Side-chain swaps in a nanobody modelled against TusB

The target is the sulfur transfer complex subunit TusB from Pasteurellaceae.

Target sequence: MLYTFSQAVYDKNELNRYFQYMNEDDAVVLWQDGVLLAIKETDLLAESKAPIYVLDTDVQARGLVDLINDNWLISSDDLTELTNEVTPQFAL

Starting nanobody, numbered sequentially rather than by an antibody scheme: QVQLVESGGGVVQTGDSLMLSCTVSGHISPRRVIGWFRQTPRKQREFVAAIPVLSGRTIYGNSVKGRFTVSRDNAKNMVYLRMNSLKPEDTAVYFCAVAAKANGPEVTEEFVLYWGQGTQVTVSS

A model of the two together, with the target as the first chain:
Amino acid sequence: MLYTFSQAVYDKNELNRYFQYMNEDDAVVLWQDGVLLAIKETDLLAESKAPIYVLDTDVQARGLVDLINDNWLISSDDLTELTNEVTPQFAL
Amino acid sequence: QVQLVESGGGVVQTGDSLMLSCTVSGHISPRRVIGWFRQTPRKQREFVAAIPVLSGRTIYGNSVKGRFTVSRDNAKNMVYLRMNSLKPEDTAVYFCAVAAKANGPEVTEEFVLYWGQGTQVTVSS
């Protein structure tokens, strides 16, 4: 399953439950305001079973390039490839 | 099922360059990270370098940053490690690995799904 997070703030208990049930065959995309989770939830994301991806254009637009792990960044073309490979999508 | 076969190891002198190759057999999801670890007899396996399949944004361990380059040839299913300015401290068995993810500035061994058999690199004084 592809989990897409678009918001800067989520209920912590719900967020923890989503990450608890993920595995290495799932994937996480942080985009729009959701890129802020890469700063606010560092420990949760570092421990995630699923790989973490952050849309580079949304990071750049918010001036966050120096605060987010570069190896998590993906382009819009990468995001398109990911959505084709990881199904279904769960938009949050 | 994924199989990894390393090649290109050998004995070289301090200051030399060497290129390791890893042949990757089987399907690799774009979610995976392919990279290199190294092992000396007295230490835990050390992360060397990796390349995420999807983004290509290479990751380097601090001890090799600026000296080593990881790259991938998707058409040939090959991953390379070019090692420049080799030091005796670089002497190790080098392993190709496929990991489920990178967990920040490096790949930790706990996320590795598949290991190669290893190739020996020896750097003489």
């Amino acid at each position: 399953m592809l989990y897409t997070f678009s918001q800067a703030v989520y209920d912590k208990n719900e967020l923890n439950r989503y990450f608890q049930y993920m595995n290495e065959d799932d994937a996480v995309v942080l985009w729009q305001d959701g890129v802020l989770l890469a700063i606010k939830e560092t420990d949760l994301l570092a421990e995630s079973k699923a790989p973490i991806y952050v849309l580079d254009t949304d990071v750049q637009a918010r001036g966050l390039v120096d605060l987010i792990n570069d190896n998590w960044l993906i382009s819009s073309d990468d995001l398109t490839e990911l959505t084709n490979e990881v199904t279904p999508q769960f938009a949050l | 099922q994924v199989q990894l076969v390393e090649s290109g190891g050998g004995v070289v002198q301090t200051g030399d360059s060497l290129m390791l190759s890893c042949t990757v057999s089987g399907h690799i999801s774009p979610r995976r990270v392919i990279g290199w670890f190294r092992q000396t007899p007295r230490k835990q396996r050390e992360f060397v370098a990796a390349i995420p399949v999807l983004s290509g944004r290479t990751i380097y361990g601090n001890s090799v940053k600026g000296r080593f380059t990881v790259s991938r040839d998707n058409a040939k299913n090959m991953v390379y490690l070019r090692m420049n300015s080799l030091k005796p401290e670089d002497t190790a068995v080098y392993f190709c690995a496929v990991a489920a993810k990178a967990n920040g500035p490096e790949v930790t061994e706990e996320f590795v799904l598949y290991w190669g058999q290893g190739t020996q690199v020896t750097v003489s004084s």

All structures are predictions, and every effect on binding is computed from those models rather than measured.

Carrying L54N in CDR2 and G104R in CDR3, the first candidate is predicted to bind far less well than the starting design, which serves as the parent. In the parent, L54 lies against target Y53, I74, D78, E81 and L82, and the backbone of G104 hydrogen-bonds to target N71. The candidate cannot be placed reliably on the target. A polar amide may suit the leucine's site poorly, or arginine may crowd the glycine's, but the effects cannot be separated. Neither swap is kept.

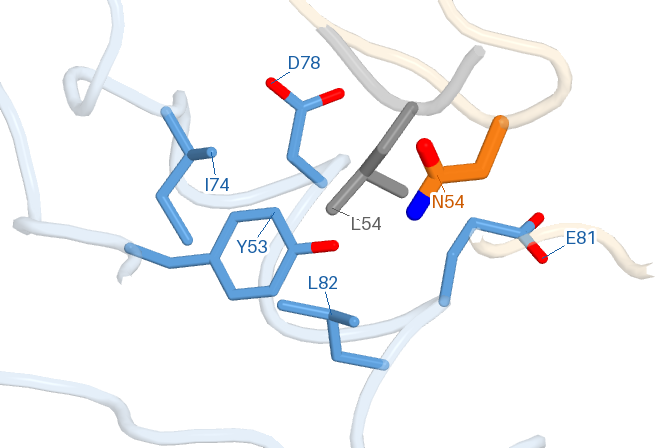
L54N beside target Y53, I74, D78, E81 and L82, with the old side chain in gray, the new one in orange and target residues in blue. Each close-up shows one of several predicted models, with close polar atoms joined by dashes; the discussion ignores those that don't recur across predictions.

For R31Y, in CDR1, predicted binding moves sharply downward. The parent's R31 rests against target D25, A27, P51 and V86 and hydrogen-bonds to the backbone of D25, while its own backbone bonds to target Y53. With tyrosine, no dependable complex emerges. A broad, rigid ring may not fit where a flexible chain does, and the swap is dropped.

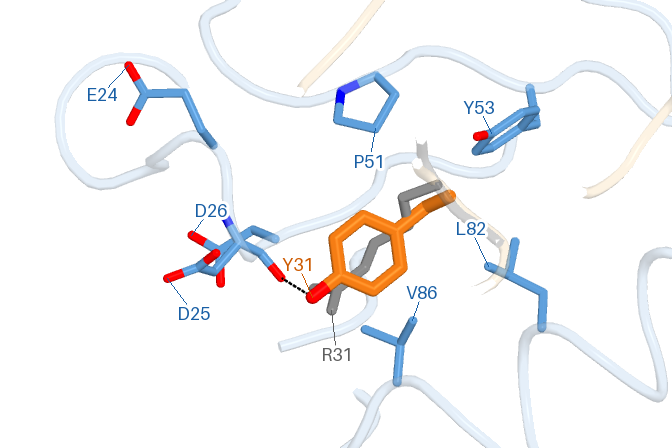
R31Y with target D25, P51, Y53 and V86.

With R31L, modelled binding improves over the parent. Leucine gives up the hydrogen bond to target D25 and the contact with A27, but still touches D25, P51 and V86, keeps the backbone bond to Y53 and now also leans against that tyrosine. The site is largely nonpolar, so a compact hydrocarbon plausibly fills it without the cost of partly burying a charge. This candidate becomes the parent.

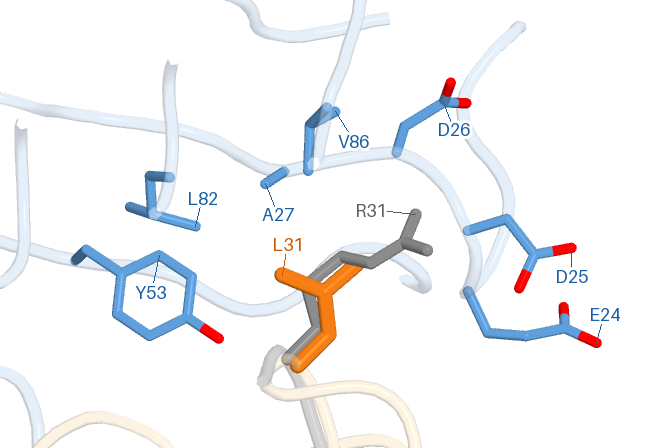
R31L with target D25, A27, Y53 and V86.

For L31I together with S55I in CDR2, the computed verdict is strongly unfavorable. Residue 31 leaves target D25, P51 and V86 and meets Y53, D78, E81 and L82, the patch used by binder L54. Residue 55, which as serine brushes target N71, L73, I74 and D78, now grazes K49 and P51. Binder L54 loses D78 and E81, and R57 loses its bond to the backbone of target L73. The nanobody appears to have shifted across the surface, though neither swap can be singled out from this result. Both are discarded.

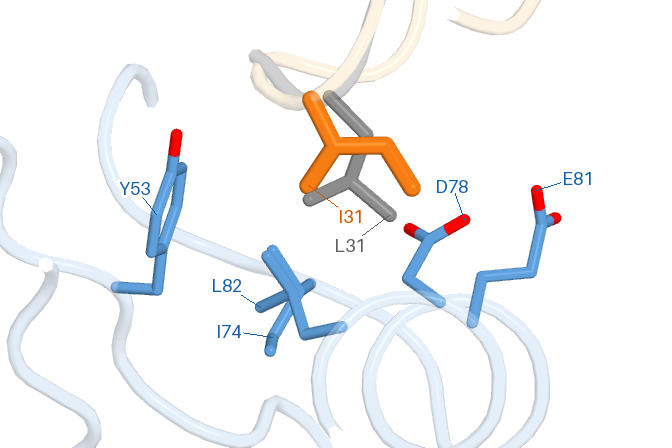
L31I near target Y53, D78, E81 and L82, with the old binder laid onto the new pose.

It would seem that L54K leaves predicted affinity much lower. The binder adopts a different pose, in which the lysine touches target P51 and Y53 and hydrogen-bonds to the backbone of I52. The leucine's contacts with target D78, E81 and L82 are gone. Although the nearby acids might seem to invite a positive charge, the lysine pairs with neither, suggesting that nonpolar packing matters more here. L54 stays.

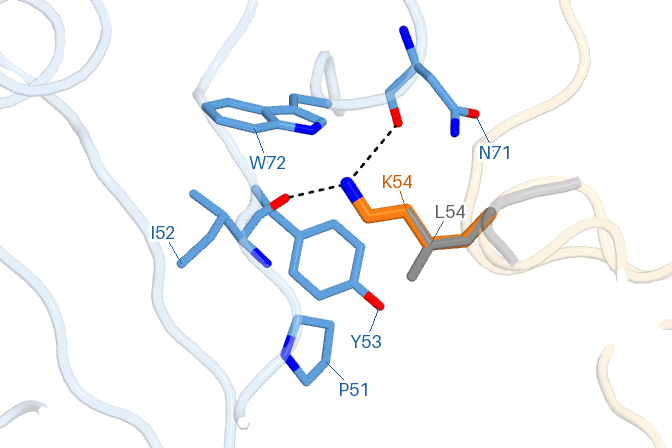
L54K near target P51, I52 and Y53, with the old binder laid onto the new pose.

The G104I candidate is next, and its modelled binding is weaker than the parent's. The glycine's backbone bond to target N71 disappears, and isoleucine only skims A46. Binder N103 gains bonds to the backbone of target A50 and I52, and L31 gains contact with A27, but L31 loses its backbone bond to Y53 and R57 lets go of L73. A branched side chain probably denies the loop the close approach or backbone shape that glycine allows. The parent is retained.

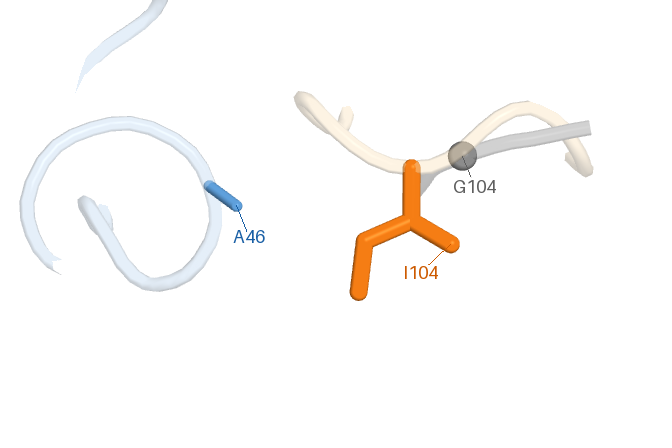
G104I near target A46, with the old binder laid onto the new pose.

Carrying K101R in CDR3, the binder is predicted to improve on the parent. Lysine hydrogen-bonds to the backbone of target L45, A46 and S48, at the end of a helix, and lies against S48 and P51. Arginine keeps all of this except the bond to A46, so the contacts do not explain the gain. Its flat guanidinium group may simply sit better against this surface. The swap is carried forward.

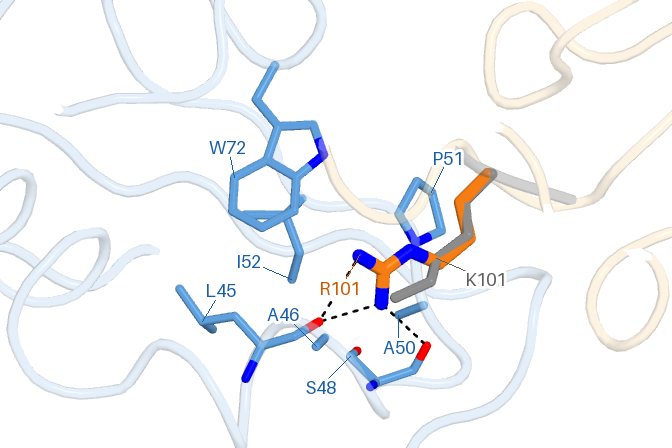
K101R with target L45, A46, S48 and P51.

For P52K in CDR2 combined with F111E in CDR3, the predicted direction is upward. Proline scarcely reaches target N71, whereas lysine hydrogen-bonds to its backbone. F111 only grazes target A46 and S48, and the glutamate makes no consistent contact. Elsewhere, binder R57 settles against N71, A100 meets E24, and R101 bonds to the backbone of K49. Binder L31 loses its backbone bond to Y53, and the salt bridges from R32 to target D25 and from R57 to target D56 lapse. The lysine's new bond is a plausible contributor, but neither swap is tested alone. Both enter the parent.

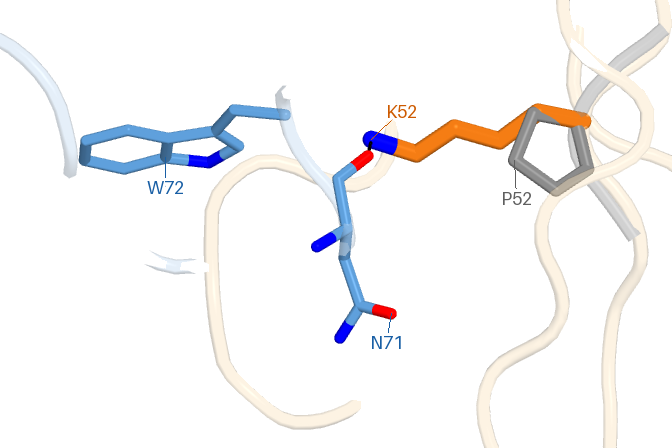
P52K with target N71 and W72.

With L31I and R101P together, computed binding holds steady. Isoleucine keeps target D25, P51 and Y53 but misses A27 and V86, which the parent's leucine reaches. Proline cannot make the arginine's bonds to the backbone of target S48 and K49, and instead rests on K49, A50 and P51. Binder R32 regains its salt bridge to D25 and N103 meets target W72, while contacts with E24 and N71 thin out. Isoleucine thus seems tolerable at position 31 in this setting, but the parent is unchanged.

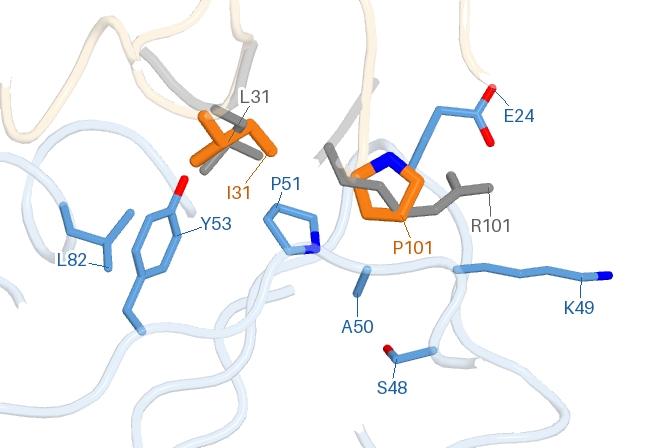
L31I and R101P with target K49, A50, P51 and Y53.

For L54D, the modelled verdict is strongly unfavorable. The leucine's packing against target Y53, D78, E81 and L82 gives way to a complex too uncertain to interpret. Aspartate is shorter and would bring a negative charge close to the target's acids. Since lysine also fares badly, the likelier common cause is loss of the hydrophobic side chain, perhaps compounded here by repulsion. The swap is rejected.

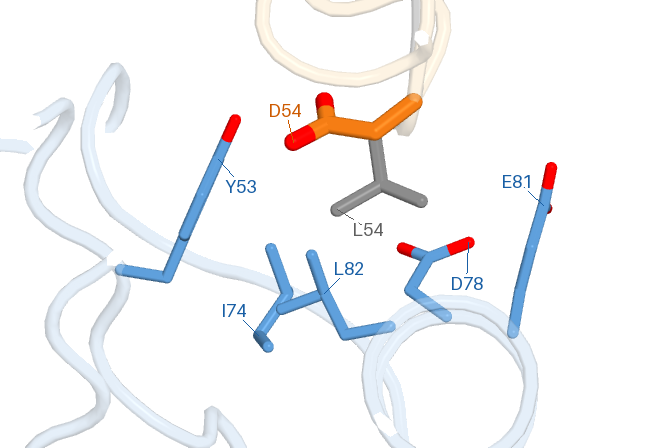
L54D near target Y53, D78, E81 and L82, with the variant laid onto the earlier design's pose.

R101P on its own appears to leave predicted affinity about where it was. Proline again trades the bonds to target S48 and K49 for a seat against K49, A50 and P51. Binder R32 recovers its salt bridge to D25, while R32 and A100 no longer press against target E24 and I59 leaves N71. Position 101 therefore seems not to require a charge, and close packing may stand in for hydrogen bonding. The parent keeps R101.

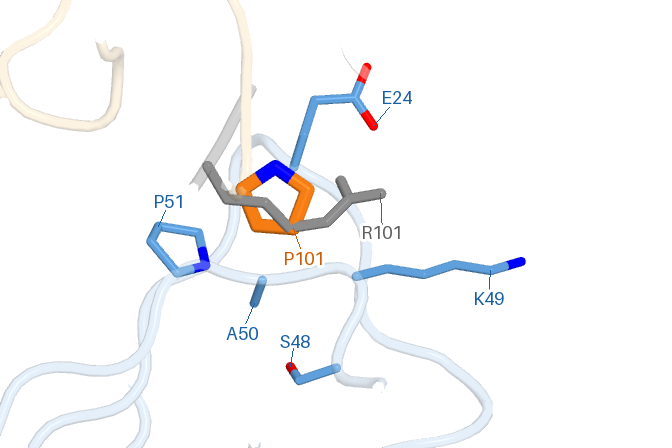
R101P with target S48, K49, A50 and P51.

In the case of K52R, expected binding is on par with the parent's. Arginine retains the lysine's bond to the backbone of target N71, adds one to the backbone of target I52 and touches Y53. The backbone of binder A102 also bonds to N71, and the R32 salt bridge to D25 returns. These additions bring no clear benefit, and either long, basic residue seems adequate. K52 remains.

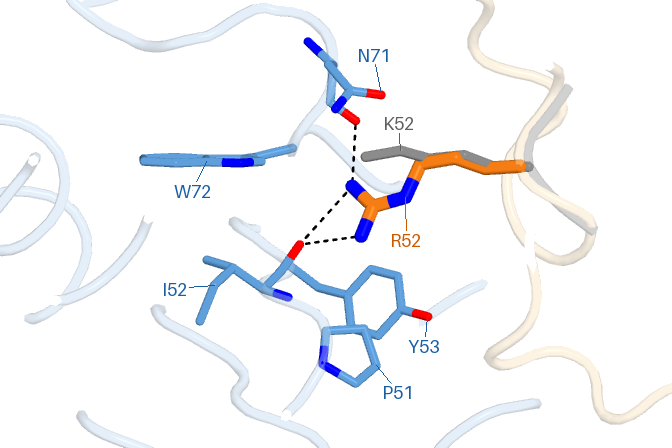
K52R with target I52, Y53 and N71.

Carrying L31G, the binder is predicted to bind less well than the parent. Leucine spans target D25, A27, P51, Y53 and V86, while glycine makes only faint contact with P51 and Y53. Binder R32 exchanges its packing against E24 for the salt bridge to D25. Removing the side chain presumably leaves the nonpolar site unfilled, which agrees with the tolerance of isoleucine. L31 is kept.

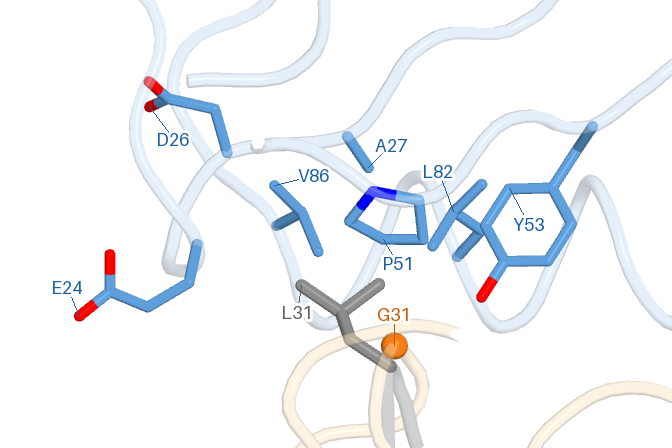
L31G with target A27, P51, Y53 and V86.

For S55I alone, modelled binding moves downward. Serine sits lightly beside target L73, I74 and D78, whereas isoleucine presses against Y53, I74 and D78. Its neighbor L54 loses Y53 and D78, and binder R57 no longer lies against L73, although R32 regains its salt bridge. The larger residue seems to compete with L54 for the same surface, which may also contribute to the earlier result for L31I with S55I. Serine stays.

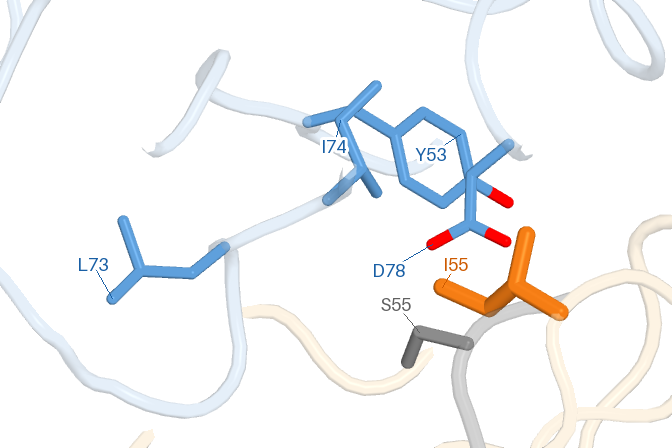
S55I with target Y53, L73, I74 and D78.

With R57H in CDR2, predicted binding is essentially level with the parent's. Arginine hydrogen-bonds to the backbone of target D70 and L73 and lies along N71 and L73, while the shorter histidine simply rests against D70 and N71. Binder G104 recovers its backbone bond to N71, and R32 pairs with D25 again. These gains may offset the loss, or the arginine's bonds may contribute little. The swap is not adopted.

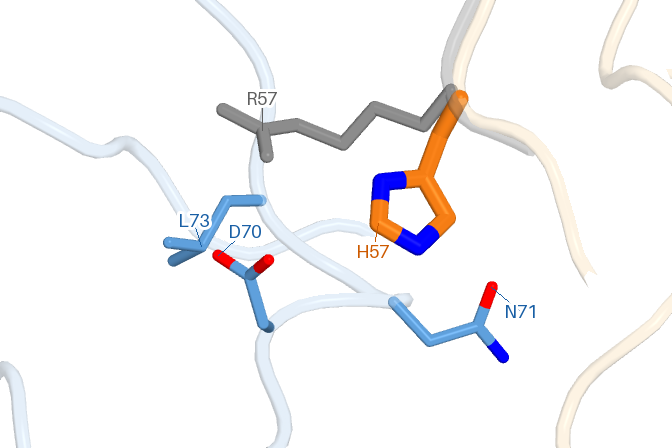
R57H with target D70, N71 and L73.

For I59P, also in CDR2, the computed verdict is neutral. Proline touches target N71 just as isoleucine does, so a modest nonpolar contact appears sufficient. The R32 salt bridge to D25 forms once more, but it accompanies both neutral and unfavorable outcomes and is a poor guide to predicted binding. The parent stands.

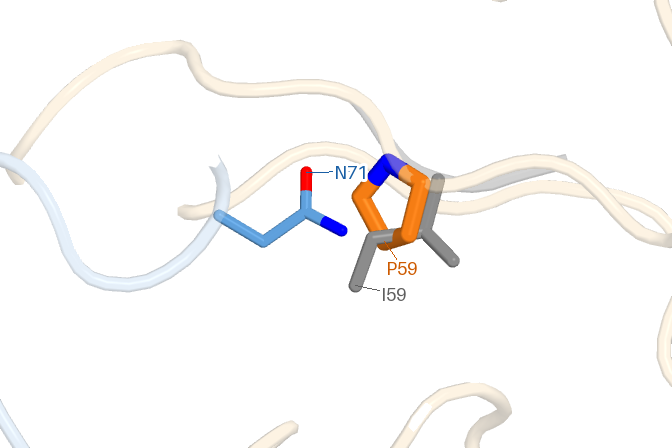
I59P with target N71.

The best design overall carries R31L, P52K, K101R and F111E. Its interface is modelled with confidence, and it is predicted to bind far better than the starting nanobody.

Final sequence: QVQLVESGGGVVQTGDSLMLSCTVSGHISPLRVIGWFRQTPRKQREFVAAIKVLSGRTIYGNSVKGRFTVSRDNAKNMVYLRMNSLKPEDTAVYFCAVAARANGPEVTEEEVLYWGQGTQVTVSS

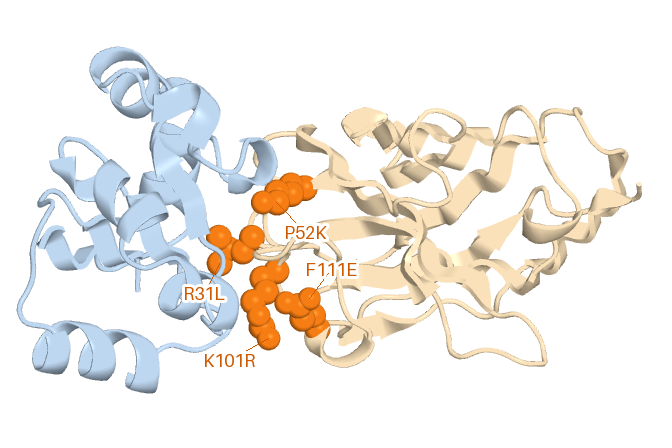
The final complex, with the target in pale blue, the binder in pale orange and the side chains that differ from the start as orange spheres.

The predictions favor a binder that places medium-sized aliphatic side chains on either side of target Y53. Leucine at position 31 covers target A27, P51 and V86, and leucine at position 54 covers L82 and the adjacent D78 and E81. Around this core, the target mainly offers backbone hydrogen bonds, from E24 to binder R32, from N71 to K52, from D70 and L73 to R57, and from the stretch between S48 and I52 to R101 and N103. Binder N103 and R32 are never varied, so their requirements are untested.

The models allow latitude at the other polar contacts, accepting lysine or arginine at 52, arginine or histidine at 57, and arginine or proline at 101, as well as isoleucine or proline at 59. They favor keeping serine at 55 and glycine at 104, where isoleucine disturbs neighboring contacts. They disfavor tyrosine, glycine or the original arginine at 31, and a charge of either sign at 54, even with the target's acids close by.